Biochemist: Which surface does this minibinder cover on its target, the 14 kDa phosphohistidine phosphatase from Bdelloidea?

The target sequence is: MSPTATEHCRKRRNSLELLQYAKRFQEKYILHQFWIDLTMSRKIREISEVPDVDIGEAGCFKYILIEVRDCEKNYGKSKFVVRGDAACAYHADVLDIMESQIDSTKLVLDCKGGGRIRVDPKIRTISVYGYSMGFGRADHEKTVEILKKKYPEWTIEITDEEY

The 84-residue starting binder is: MTDEEKADFVAEIFARLFRKRDRVPQAELERQGREEVAALLGESEEEVEPYVEAFRRYLAIPDLTTSEAGDLMEQAALELLAAR

This is the structural model for those sequences.
């Protein structure tokens, strides 16, 4: 390639490289959008994928105790999980969030009651108490059992507060 | 119970019922609501009918969320309790 012809050929390769680069960007964008769509629509289908605990990091909020059951016949696996969210005004809201995360053709949610949880991270203490008017009082001893696995060095207790 | 506590409990009852609106016939939701609010307030089913009437109106609102329905029922309950 002469200086001019080499420069022209190099510019052609640069233009082709830019076109191939732009095509790769477009392909990556399509794959990225497909991944986003898949992730945003993906729902939990297996009990093992369901987190045992998903609660607020601090403050006082309504909580529910949920039994998650596998829909498959003959092998009715289940586990209990704890859910609480400070943004939820009602215990039913907490359940709605959980339902949006699972594939209802594979998993069944059975709310086993609720109450309130208070999380004070400054003193590493969690208090469990109260009840849900709509769903009843949860088995708080079960809730404490589950929480202790995630917060093994915390004080986790059931308190006498009624609501 | 204070009126505020009563209203929160009414909202909890109807938020739970509202989330079932696509799976349970409306007449059954209303029947359950009537029974549960009557028990909560210690009143007859006739006396609690205004709460059920409010719920019926909110069930008819398209695209209403469970949380919005709960808030509307809480406000309705506060107004009904104050009118006594």
């Amino acid at each position: 390639m002469s200086p001019t012809a080499t420069e022209h050929c190099r510019k052609r390769r640069n233009s082709l490289e830019l076109l191939q680069y732009a095509k790769r960007f477009q392909e990556k964008y399509i794959l990225h959008q497909f991944w986003i769509d898949l992730t945003m629509s993906r729902k939990i289908r297996e009990i093992s994928e369901v987190p045992d605990v998903d609660i607020g990091e601090a403050g006082c909020f309504k909580y529910i105790l949920i039994e998650v059951r596998d829909c498959e016949k003959n092998y009715g696996k289940s586990k209990f999980v704890v859910r609480g969210d400070a943004a939820c005004a009602y215990h039913a809201d907490v359940l709605d969030i959980m339902e949006s995360q699972i594939d209802s053709t594979k998993l069944v949610l059975d709310c086993k009651g609720g109450g309130r949880i208070r999380v004070d991270p400054k003193i590493r203490t969690i208090s469990v108490y109260g009840y849900s008017m709509g769903f009843g009082r949860a088995d708080h001893e079960k809730t404490v059992e589950i929480l202790k696995k995630k917060y093994p060095e915390w004080t986790i207790e059931i308190t006498d507060e009624e609501y | 119970m204070t009126d505020e506590e009563k209203a929160d409990f009414v909202a909890e009852i109807f938020a739970r019922l509202f989330r079932k609106r696509d799976r349970v016939p409306q007449a059954e939701l209303e029947r359950q609501g009537r029974e549960e609010v009557a028990a909560l307030l210690g009143e007859s089913e006739e006396e609690v009918e205004p709460y059920v009437e409010a719920f019926r109106r909110y069930l008819a609102i398209p695209d209403l969320t469970t949380s919005e329905a709960g808030d509307l029922m809480e406000q309705a309950a506060l107004e009904l309790l104050a009118a006594r």

Structural biologist: It covers a helix, neighboring loops and part of a strand, mainly using its own first and fourth helices. Every structure and outcome here is computed, not measured.

Biochemist: Binder Glu12 forms a salt bridge with target Lys62, hydrogen-bonds to His91 and lies against Tyr90. What does E12L do to engagement?

Structural biologist: It probably weakens it, and no reliable pose emerges. Leucine can supply neither the charge nor the hydrogen bonds, which likely explains the loss.

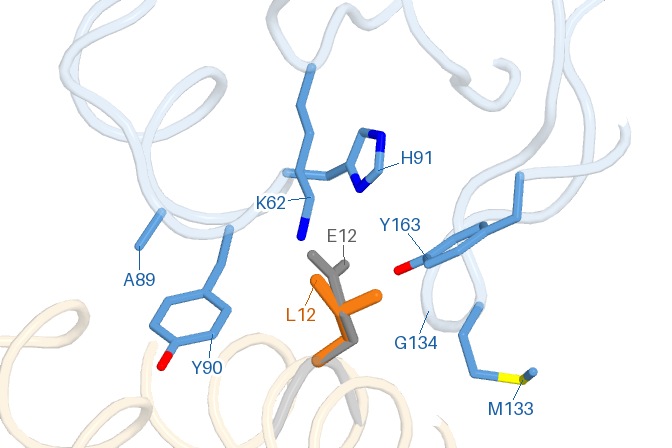
E12L is overlaid on the earlier pose, with the old side chain gray, the new one orange and target residues, including Lys62 and His91, blue. These views use one predicted model apiece and draw its polar contacts as dashes; the text follows the consensus of the predictions, so the two can differ.

Biochemist: How does E12V with A15M, R16H and D71F look? Besides Glu12, this replaces binder Ala15 and Asp71, which touch target Tyr90, and binder Arg16, which meets target Gly134 and Phe135.

Structural biologist: Poor; predicted binding deteriorates. The placement is uncertain. Lost polar contacts may be responsible, but I cannot single out one replacement.

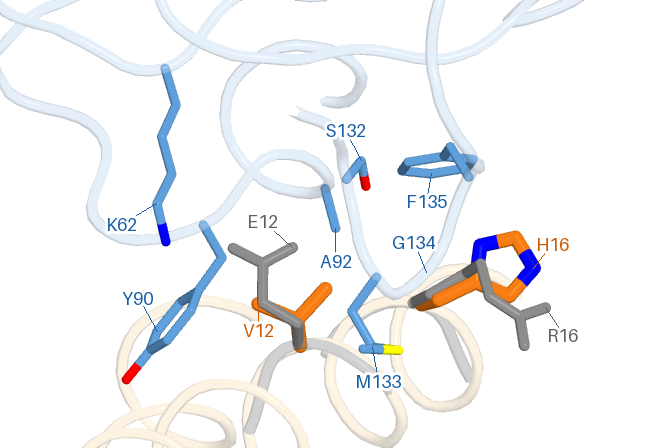
E12V and R16H are superimposed on the earlier pose near target Lys62, Gly134 and Phe135.

Biochemist: Binder Phe9 rests against target Met133 and Tyr163, while binder Arg16 hydrogen-bonds to the target's Gly134 backbone. Is the F9K, R16E variant better, worse or the same?

Structural biologist: Worse, by prediction, with no dependable pose. Glutamate cannot donate arginine's hydrogen bond, and lysine may sit badly beside the methionine.

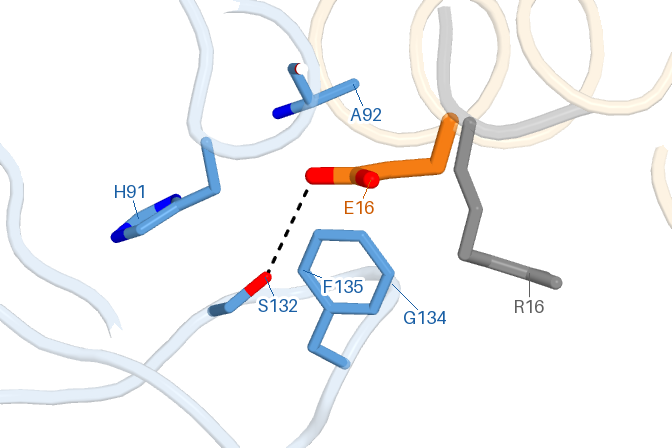
R16E appears with target Gly134 and Phe135.

Biochemist: Does E12T with R16E make a stronger partner? The old side chains reach target Lys62 and His91, and Gly134 and Phe135, respectively.

Structural biologist: No, a weaker one is expected, so the start remains the working design. The pose is unresolved, plausibly because threonine is short and uncharged while glutamate reverses the arginine's charge.

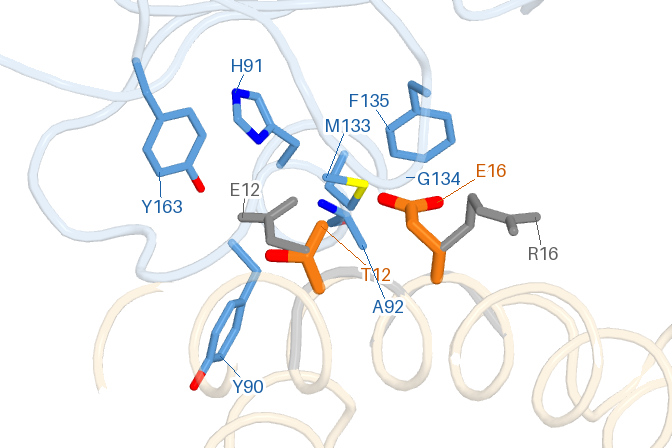
E12T and R16E are laid onto the earlier pose beside target His91, Gly134 and Phe135.

Biochemist: Predict the consequence of F9N with A39R. Binder Phe9 touches target Met133 and Tyr163; Ala39, in the binder's second helix, has no steady contact.

Structural biologist: Probably stronger engagement, and this becomes the working design. Binder Asn9 keeps the contact with target Met133 and adds a hydrogen bond to Tyr131, while binder Glu5 and Asp8 settle against target Tyr163. Binder Arg39 finds no lasting partner, so the asparagine is the likelier cause, though its effect is not isolated.

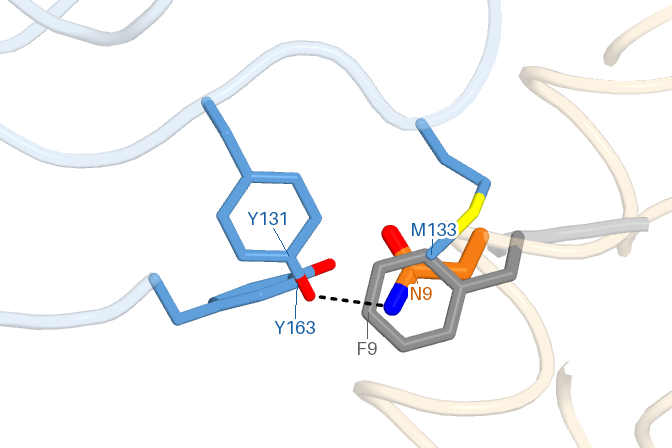
F9N is shown among target Tyr131, Met133 and Tyr163.

Biochemist: How do D8E, N9H, V24I and T66S look together? Binder Asp8 pairs with target Lys62 and Arg116, and binder Asn9 with target Tyr131. The binder's Thr66 grazes the target helix, and its loop residue Val24 has no regular contact.

Structural biologist: Very poor; modelled binding deteriorates sharply, leaving no trustworthy pose. Larger side chains at binder positions 8 and 9 might misalign their polar contacts, even though glutamate preserves the charge.

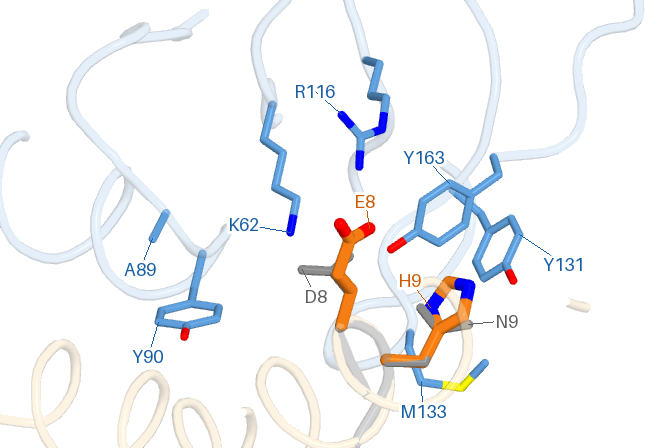
D8E and N9H are overlaid on the earlier pose near target Lys62, Arg116 and Tyr131.

Biochemist: Is D8Y with G70W better, worse or the same? Binder Asp8 makes those salt bridges, and the backbone of Gly70, in the fourth helix, hydrogen-bonds to target Tyr90.

Structural biologist: Far worse in the prediction, with no reliable placement. Tyrosine gives up the negative charge, and tryptophan probably crowds a spot where glycine allows a close approach.

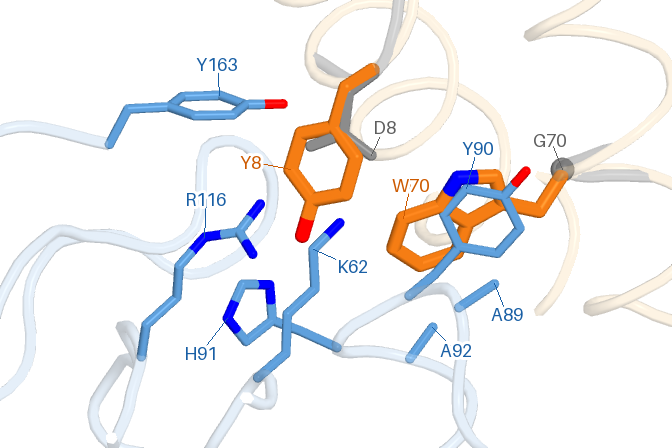
D8Y and G70W are superimposed on the earlier pose with target Lys62, Tyr90 and Arg116.

Biochemist: Do E5L, E12G, R16H and T66I give a stronger partner? Binder Glu5 touches target Tyr163; the binder's Glu12, Arg16 and Thr66 meet target Lys62, Gly134 and, lightly, Asp96, respectively.

Structural biologist: No, a much weaker one is predicted. No pose is convincing. Removing the binder's Glu12 side chain is a reasonable suspect, given E12L, and glycine may also loosen the helix.

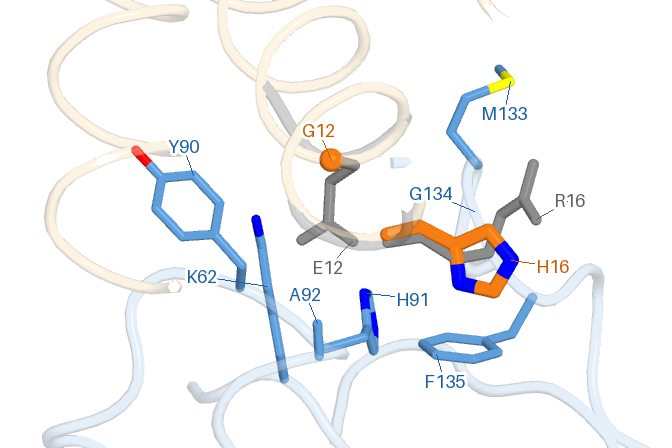
E12G and R16H are laid onto the earlier pose near target Lys62, His91 and Gly134.

Biochemist: What follows from E12Y, A15V, G70I and E74M? All four original binder residues contact target Tyr90.

Structural biologist: Probably much weaker engagement. The new contacts are uncertain, but branched side chains may leave that tyrosine too little room, and the binder's position 12 loses its charge again.

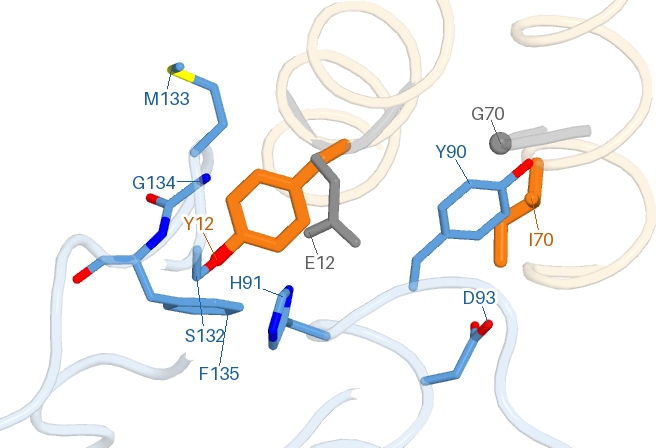
E12Y and G70I are overlaid on the earlier pose beside target Tyr90 and His91.

Biochemist: How does R23E look? Arg23 sits in a binder loop without a steady target contact.

Structural biologist: Promising: predicted binding improves, and the replacement is kept. Binder Glu23 has no steady contact either, so contacts do not explain the gain. Longer-range electrostatics is one possibility.

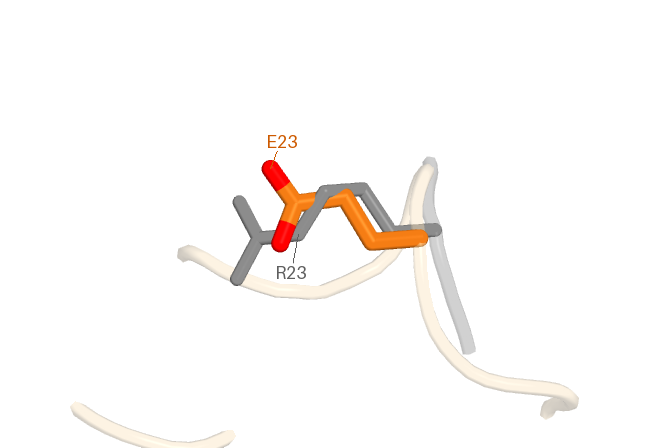
R23E is shown with no target residue close enough to draw.

Biochemist: Binder Asp71 and Glu74 both hydrogen-bond to target Tyr90. How does D71E with E74F compare with the working design?

Structural biologist: It is computed to be far worse, and its pose is unresolved. The longer acid may overshoot its partner, while phenylalanine's side chain cannot replace the other hydrogen bond.

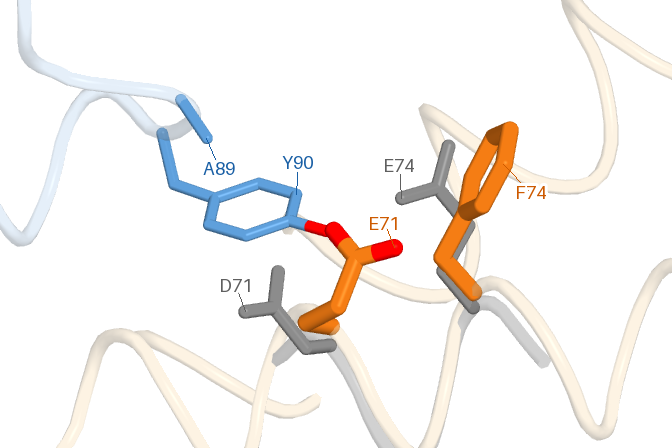
D71E and E74F appear beside target Ala89 and Tyr90.

Biochemist: Do V37L, E45P, S67A and A82G make a stronger partner? Of these binder residues, only Ser67 has a steady contact, a hydrogen bond to target Asp93.

Structural biologist: No, a far weaker one is expected, without a dependable pose. Alanine lacks serine's hydroxyl, but proline and glycine could also destabilize the binder's third and fourth helices.

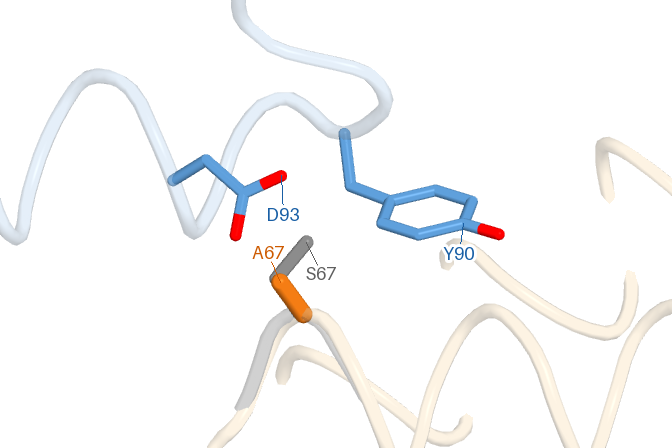
S67A is superimposed on the earlier pose near target Tyr90 and Asp93.

Biochemist: Predict the effect of F18V with A76K. Neither Phe18, in the binder's first helix, nor Ala76, in its fourth, consistently touches the target.

Structural biologist: Probably stronger engagement, so both carry forward. Neither new side chain makes a steady contact, but binder Arg19 and Thr66 now lie against target Ala92, and that threonine hydrogen-bonds to target Asp96. The helices may be settling differently against the surface.

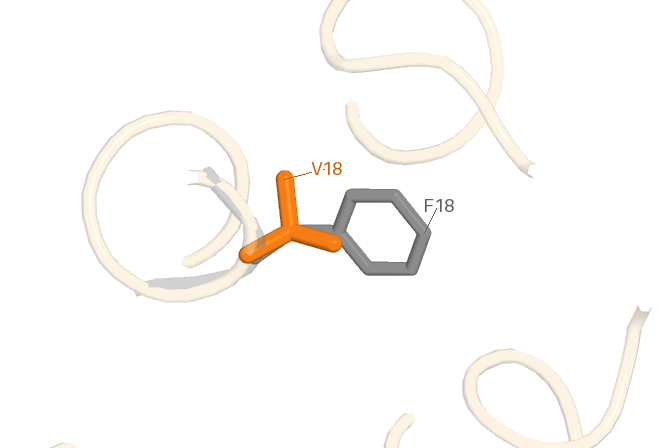
F18V is shown with the old binder laid onto the new pose and no target residue near enough to draw.

Biochemist: How do N9D, K20E, A69F and E74K look? Binder Asn9 and Glu74 hydrogen-bond to target Tyr131 and Tyr90, respectively; binder Lys20 and Ala69 have no regular target partners.

Structural biologist: Promising: modelled binding improves, and all four join the working design. Binder Asp9 hydrogen-bonds to both target Tyr131 and Tyr163 and still touches Met133. Binder Lys74 only brushes target Tyr90, binder Thr66 loses its packing against target Ala92, and binder Glu20 and Phe69 make no lasting contact. A carboxylate accepting bonds from both tyrosines may outweigh those losses, although the credit cannot be separated.

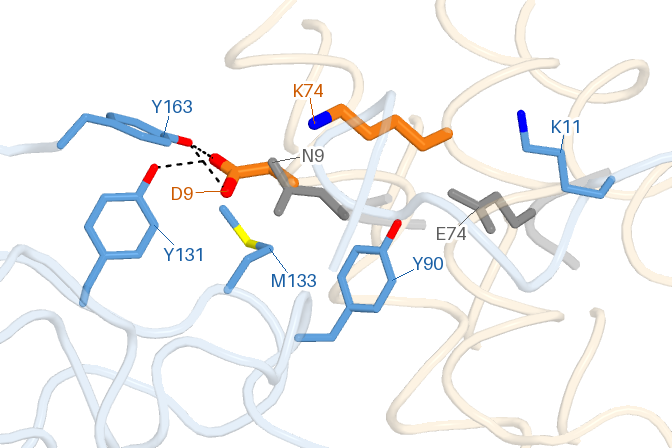
N9D and E74K appear with target Tyr90, Tyr131, Met133 and Tyr163.

Biochemist: Is E5W with I13Y better, worse or the same? Binder Glu5 lies against target Tyr163 and bonds to it through the backbone; binder Ile13 touches target Met133.

Structural biologist: Far worse, by prediction. Binder Trp5 only skims target Glu162 and Tyr163, losing the hydrogen bond, while binder Tyr13 still meets target Met133. Either ring may be too bulky for a close fit.

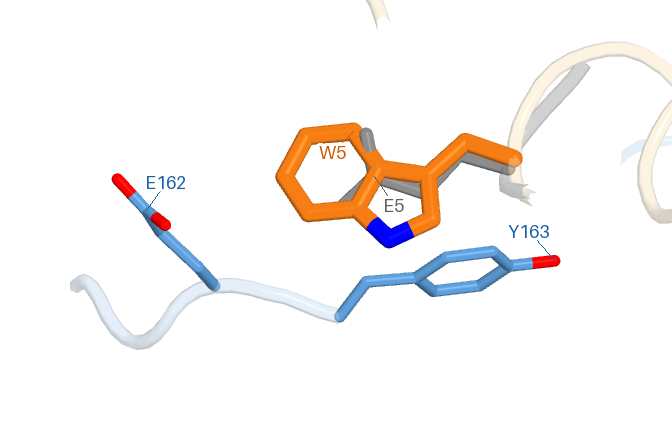
E5W is shown near target Glu162 and Tyr163.

Biochemist: Does E20L with D71S give a stronger partner? Binder Glu20 has no steady contact, and binder Asp71 bonds to target Tyr90 through both backbone and side chain.

Structural biologist: No, a much weaker one is predicted. Binder Ser71 keeps those bonds and Leu20 gains no contact, so the contacts leave this unexplained. Losing either negative charge might matter.

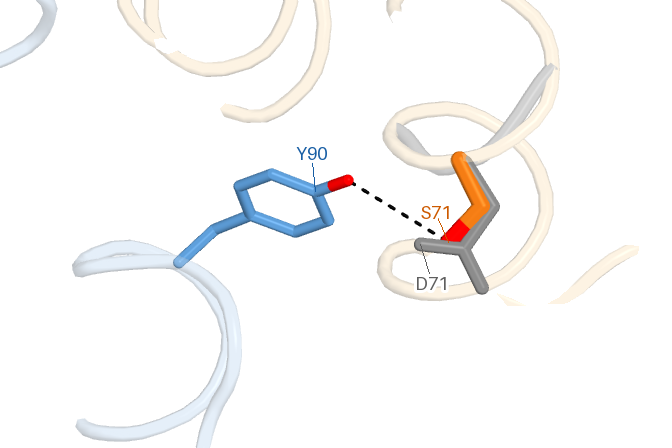
D71S appears beside target Tyr90, with the old binder laid onto the new pose.

Biochemist: Which design is best overall?

Structural biologist: The one carrying F9D, F18V, K20E, R23E, A39R, A69F, E74K and A76K. Its predicted binding is far better than the start's, and its interface is modelled with confidence.

Its sequence is: MTDEEKADDVAEIFARLVRERDEVPQAELERQGREEVARLLGESEEEVEPYVEAFRRYLAIPDLTTSEFGDLMKQKALELLAAR

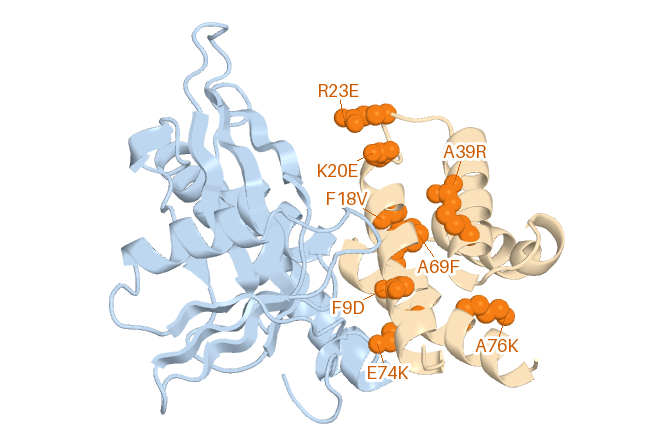
The whole final complex shows the target in pale blue and the binder in pale orange, with side chains that differ from the start as orange spheres.

Biochemist: What does this target want from a binder?

Structural biologist: The predictions favor acids along the binder's first helix: Asp8 for target Lys62 and Arg116, Asp9 for target Tyr131 and Tyr163, and Glu12 for target Lys62 and His91. Of these, only Glu12 is tested alone. Farther along, binder Arg16 meets the target's Gly134 backbone, and binder Arg19, never replaced, pairs with target Asp96 and Glu99.

Around target Tyr90, they favor small binder residues, Ala11, Ala15 and Gly70, with Asp71 supplying hydrogen bonds. The binder's hydrophobic Ile13 and Leu40 cover target Met133, while its small polar Thr66 and Ser67 bond to target Asp96 and Asp93. Positions outside the interface can help too.

The predictions disfavor variants that remove the binder's Asp8, Glu12, Arg16 or Asp71, add bulk at its positions 5, 13, 15 or 70, or put proline or glycine into its helices. Most of those warnings rest on combined replacements, so they apply more firmly to the combinations than to any one position.